Interviewer: The target is a DUF4259 domain-containing protein from Haliscomenobacter: MGIWGITNFENDAAVEWVAEFSEKQSIDKIEGLFTDAVEEDEPDAELGAAVLAAAELLAISQGNEPEEFDGALLEDYEIDLESIHEWIDADLINLALNAVEKISQVEDSALRQVWEEEDELDHWLHVVEDLKKRVKG

The starting minibinder is: VDTIEEAAERFYAIRDRGRNVKRFSYDEVRRLYRETAALYDRLLELRAEAGDISAEVRFLFVVAHIAAKLYGNHLLRHAERRAAQ

All structures and changes in binding here are predictions, not measurements.

Tell me plainly whether R58→D/V63→W/L70→F in the binder helps or harms binding.

Designer: It harms predicted binding greatly. On binder helix 3, R58 hydrogen-bonds to the target's D76 backbone, while V63 and L70 rest against target W4. The variant has no reliable placement; bulkier rings may crowd W4, or the aspartate may repel D76.

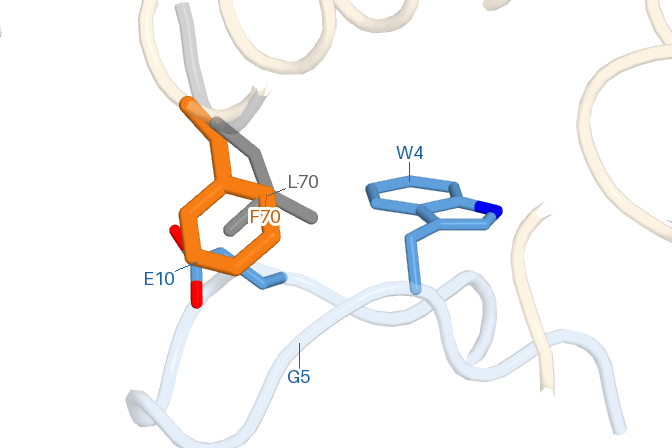
Binder L70→F is overlaid on the earlier pose, old side chain gray and new orange, with target W4, G5 and E10 in blue. These views use one predicted model apiece and draw its polar contacts as dashes; the text counts only contacts that most of the models share.

Interviewer: Is F59→R/L70→I worse at binding than the start?

Designer: Yes, far worse in the prediction. Binder F59 lies against target D12, V15 and E16, and arginine may cover that valine poorly. Without a dependable model of the new contacts, I can't blame either replacement alone.

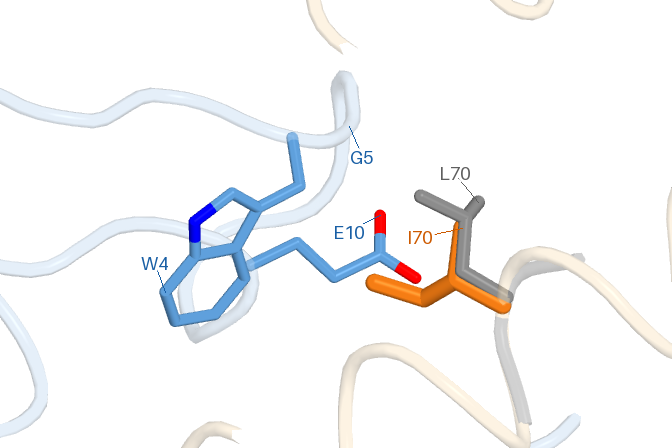
Binder L70→I is overlaid on the earlier pose beside target W4, G5 and E10.

Interviewer: Does K22→R hurt binding?

Designer: No, it's predicted to help, and this becomes the reference, our best design so far. On helix 1, arginine keeps lysine's salt bridge to target E120 and trades a hydrogen bond with target H123 for packing. Its broader tip may fit better there.

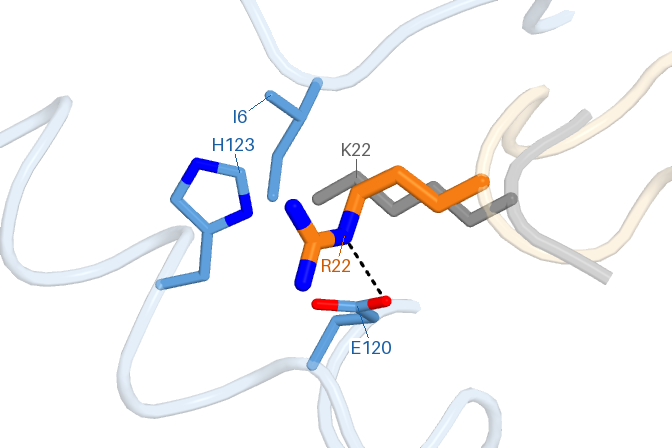
Binder K22→R is shown with target I6, E120 and H123.

Interviewer: Does F11→V/R19→G/L70→R help or harm?

Designer: It harms modelled binding severely, leaving no convincing complex. In the reference, binder F11 and L70 touch target W4, and binder R19 meets target I3 and E118. The replacements may strip away nonpolar cover from W4, and glycine may loosen helix 1.

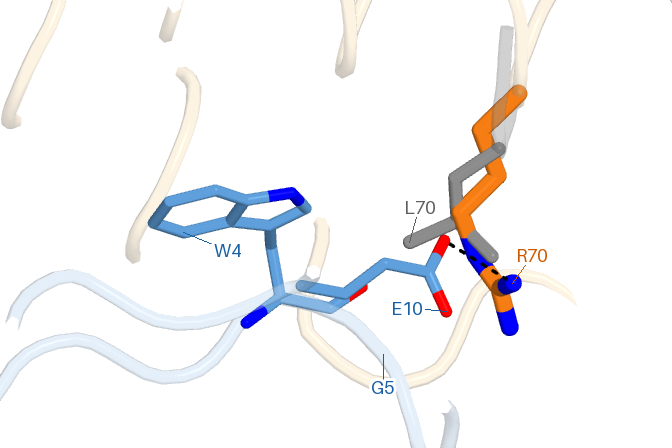
Binder L70→R is shown with target W4, G5 and E10.

Interviewer: Is F59→Y/H65→R worse than the reference?

Designer: No, it's predicted to be better, and both replacements stay. Binder Y59 keeps the ring's contacts with target V15 and E16 and adds a hydrogen bond to D12. Along the same helix, binder R65 turns a hydrogen bond with target D70 into a salt bridge. Both suit an acidic surface, so either could account for the gain.

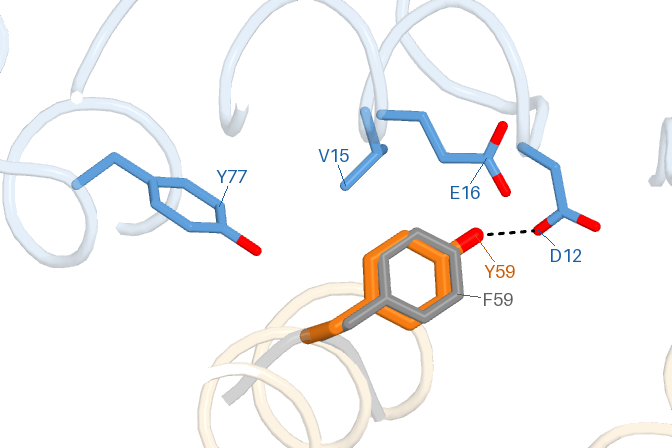
Binder F59→Y appears with target D12, V15, E16 and Y77.

Interviewer: Does R15→N/V63→E hurt binding?

Designer: Yes, predicted binding suffers badly, and the binder's placement becomes uncertain. Removing R15 from helix 1 gives up a salt bridge to target D12. Glutamate also puts a charge where binder V63 meets target W4 and V15, probably a costly place to shed water.

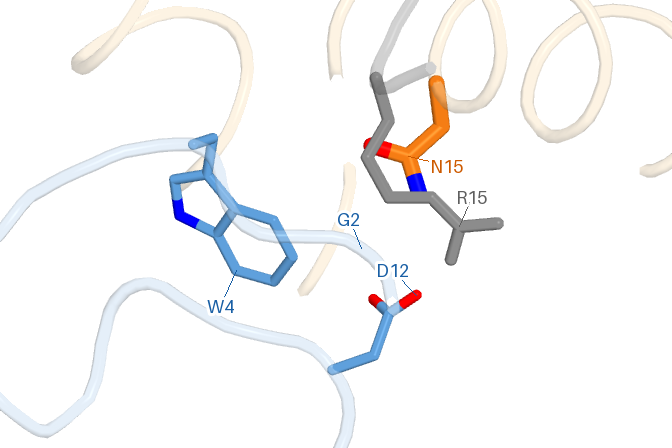
Binder R15→N appears with target G2, W4 and D12.

Interviewer: Tell me whether R23→S/R65→K/K69→F helps or harms.

Designer: It harms computed binding greatly. In the reference, binder R23 pairs with target E118, while binder R65 and K69 meet target D70. The new contacts can't be trusted, but losing two positive charges beside those acids is a plausible cause.

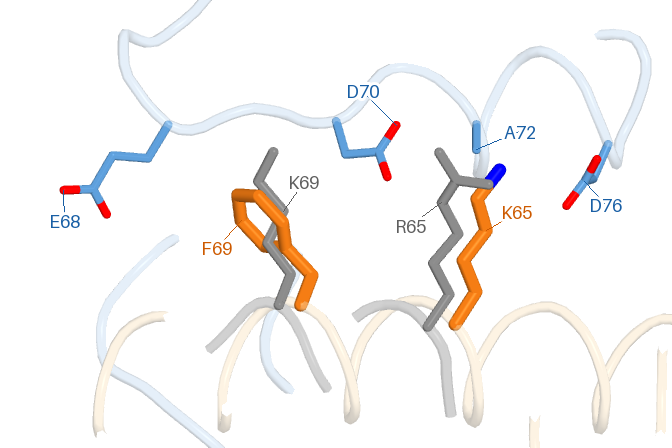
Binder R65→K/K69→F is drawn with target E68, D70, A72 and D76.

Interviewer: Is A64→V/L70→A/N73→R worse than the reference?

Designer: No, it's expected to bind better, and all three carry forward. Binder N73 hydrogen-bonds to target E68, whereas arginine forms salt bridges with both E68 and E10. The smaller binder A70 still touches target W4, and binder position 64 has no lasting target contact either way. Binder R65 also gains a salt bridge to target D76. The added charge pairs may explain the gain, though this round isolates no replacement.

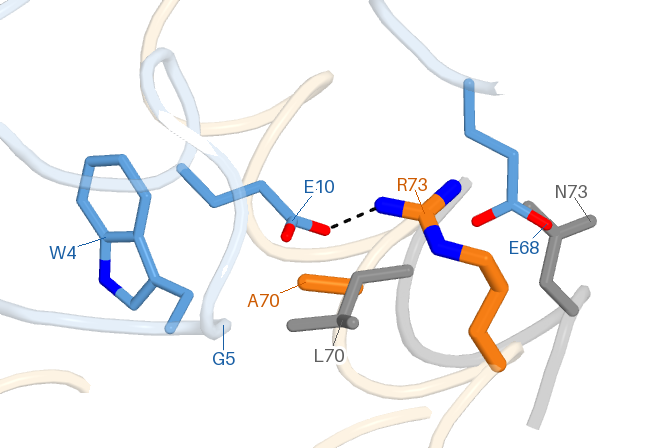
Binder L70→A/N73→R is drawn with target W4, G5, E10 and E68.

Interviewer: Does F11→Y/R65→M/A67→L hurt binding?

Designer: Yes, heavily in the prediction, with no trustworthy arrangement emerging. Methionine cannot replace binder R65's salt bridges to target D70 and D76. Binder F11 and A67 already touch target W4, so enlarging them may also crowd it.

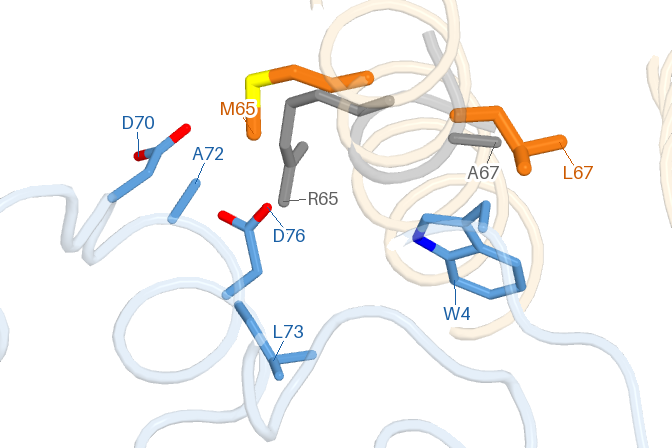
Binder R65→M/A67→L is shown with target W4, D70, A72, L73 and D76.

Interviewer: Does R22→N help or harm?

Designer: Neither, really: predicted binding is similar, so R22 stays. In the current reference it pairs with target E118 and leans on E120, while asparagine only grazes those two and W115. A salt bridge here appears dispensable.

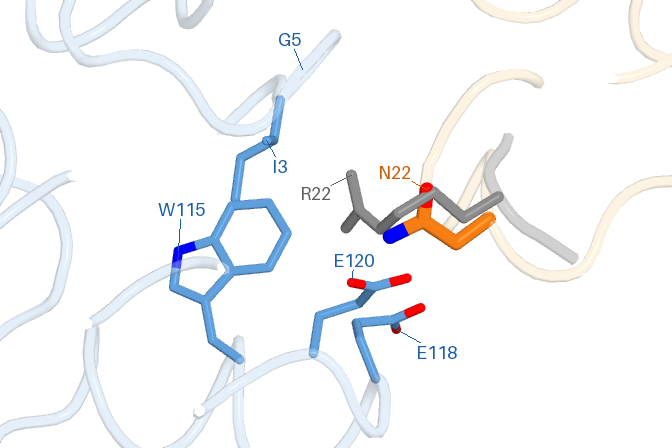
Binder R22→N is shown with target W115, E118 and E120.

Interviewer: Is R15→E/N20→R worse than the reference?

Designer: No, it's better by prediction and becomes the reference. Binder position 15 loses its salt bridge to target D12 and gains a hydrogen bond to target W4, although it now puts a negative charge near D12. Binder N20 skims target E118, and R20 has no consistent partner. The hydrogen bond may offset the repulsion, but the contacts don't fully explain the gain.

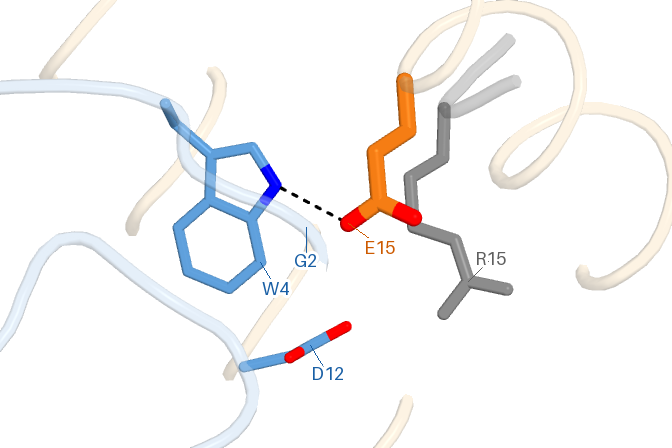
Binder R15→E appears with target G2, W4 and D12.

Interviewer: Does R23→T/A67→N hurt binding?

Designer: Yes, it hurts predicted binding. Binder R23 now only brushes target E117 and E118, and threonine loses even that. Binder N67 touches target W4 as alanine does, but binder A70 loses contact with target W4 and E10. A larger, polar side chain may disturb the fit around that ring.

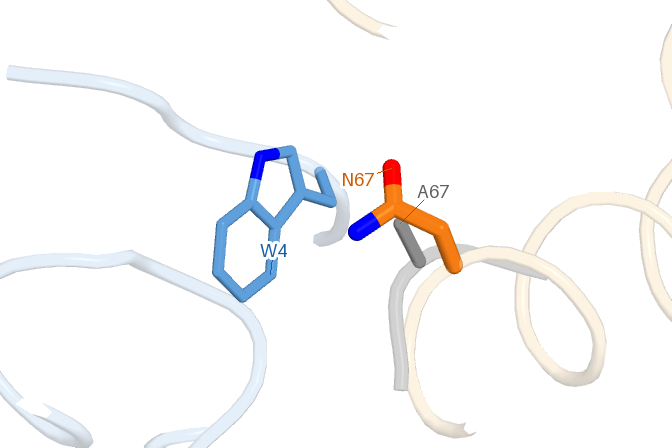
Binder A67→N appears with target W4.

Interviewer: Tell me plainly whether E15→I/R22→Y/R73→W helps or harms.

Designer: It harms modelled binding greatly. Binder Y22 gives up a hydrogen bond to the target's E118 backbone for one to the I6 backbone, and adds packing against target G5 and W115. However, binder I15 touches target W4 without the hydrogen bond, and binder W73 loses the salt bridges to target E10 and E68. Those losses seem to outweigh the extra packing.

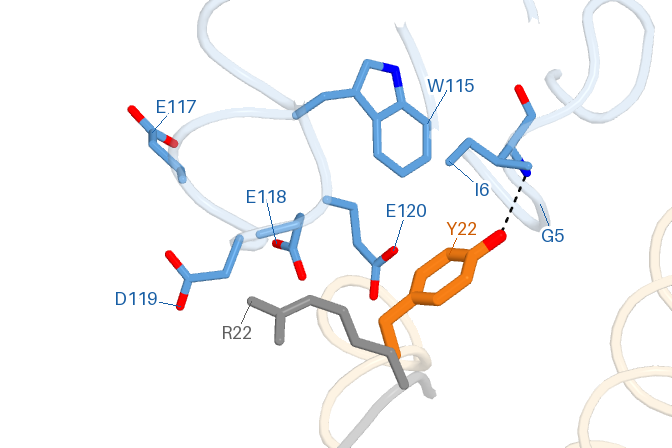
Binder R22→Y is drawn with target G5, I6, W115, E118 and E120.

Interviewer: Is R22→K/R65→M/H74→Q worse than the reference?

Designer: Yes, it's predicted to be worse. Binder Q74 preserves histidine's hydrogen bond to the target's W4 backbone, but binder K22 hardly reaches target E118. Binder M65 rests on target A72 instead of pairing with D70 and D76. I suspect those lost salt bridges, though methionine is never tried alone.

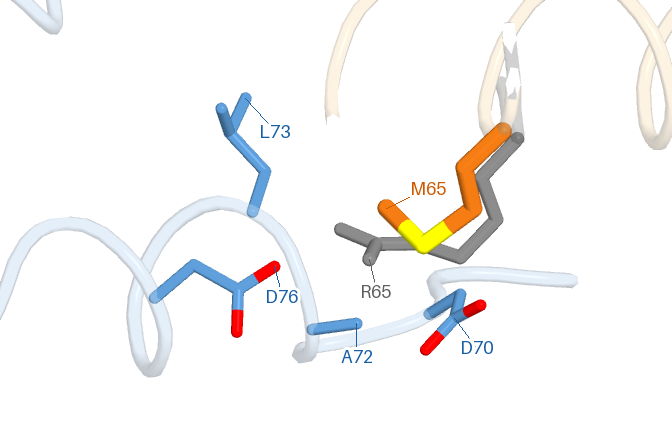
Binder R65→M is drawn with target D70, A72, L73 and D76.

Interviewer: Does K69→N hurt binding?

Designer: No, predicted binding is essentially unchanged, and the reference keeps K69. Its salt bridge to target D70 gives way to a faint contact, perhaps at little cost because binder R65 already pairs with that acid.

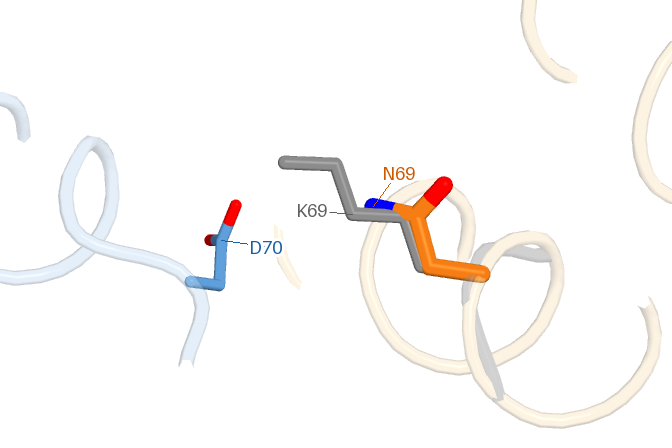
Binder K69→N is shown with target D70.

Interviewer: Does A70→I help or harm?

Designer: It harms predicted binding greatly. Isoleucine touches target W4 and E10 just as alanine does, but binder R65 loses its salt bridge to target D70, and binder I66 loses contact with target E10 and D70. The starting design accommodates leucine here, so the trouble may be branching near the backbone, or bulk in this altered interface, shifting helix 3.

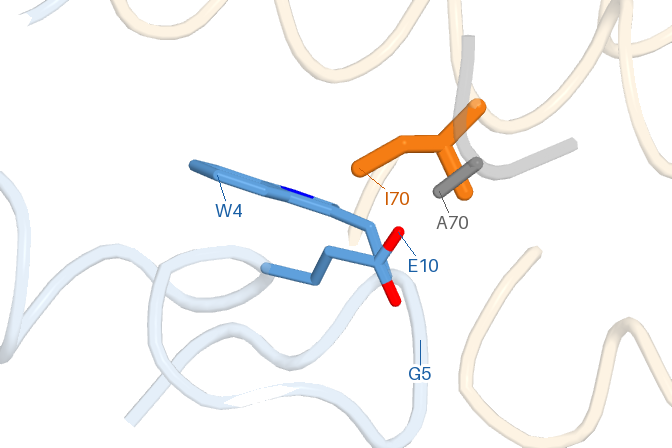
Binder A70→I is shown with target W4, G5 and E10.

Interviewer: Which design comes out best overall?

Designer: The one carrying R15→E/N20→R/K22→R/F59→Y/A64→V/H65→R/L70→A/N73→R. It's predicted to bind far better than the start, with a confidently modelled interface: VDTIEEAAERFYAIEDRGRRVRRFSYDEVRRLYRETAALYDRLLELRAEAGDISAEVRYLFVVVRIAAKAYGRHLLRHAERRAAQ

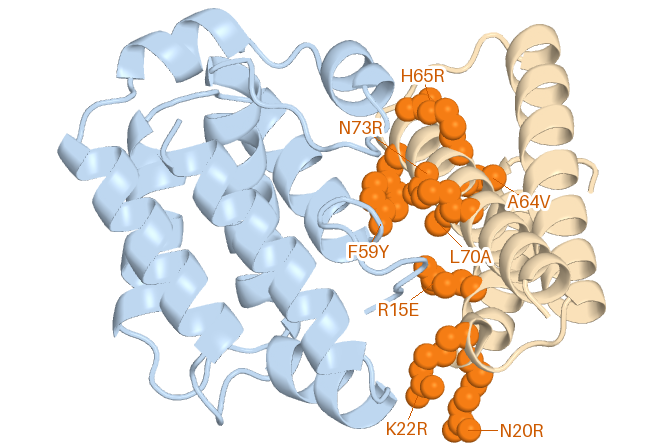
The whole final complex shows the target in pale blue and the binder in pale orange, with side chains that differ from the start as orange spheres.

Interviewer: What does this target want from a binder?

Designer: The predictions favor a close, largely nonpolar fit around target W4, supplied by binder F11, V63, I66, A67, A70 and Y71, with hydrogen bonds from E15 and H74. Nearby, an aromatic ring at binder position 59 and valine at 62 cover target V15.

They also favor arginines facing the target's acids: binder R65 for target D70 and D76, and binder R73 for target E10 and E68. Both arrive alongside other replacements, so their individual value is inferred. Charge seems less important at binder positions 22 and 69, where asparagine does about as well.

The clearest thing to avoid is isoleucine in place of the binder's small A70. The combined replacements also argue, less directly, against bulk or charge at binder position 63, larger side chains at 67, and removing the arginines at 65 and 73.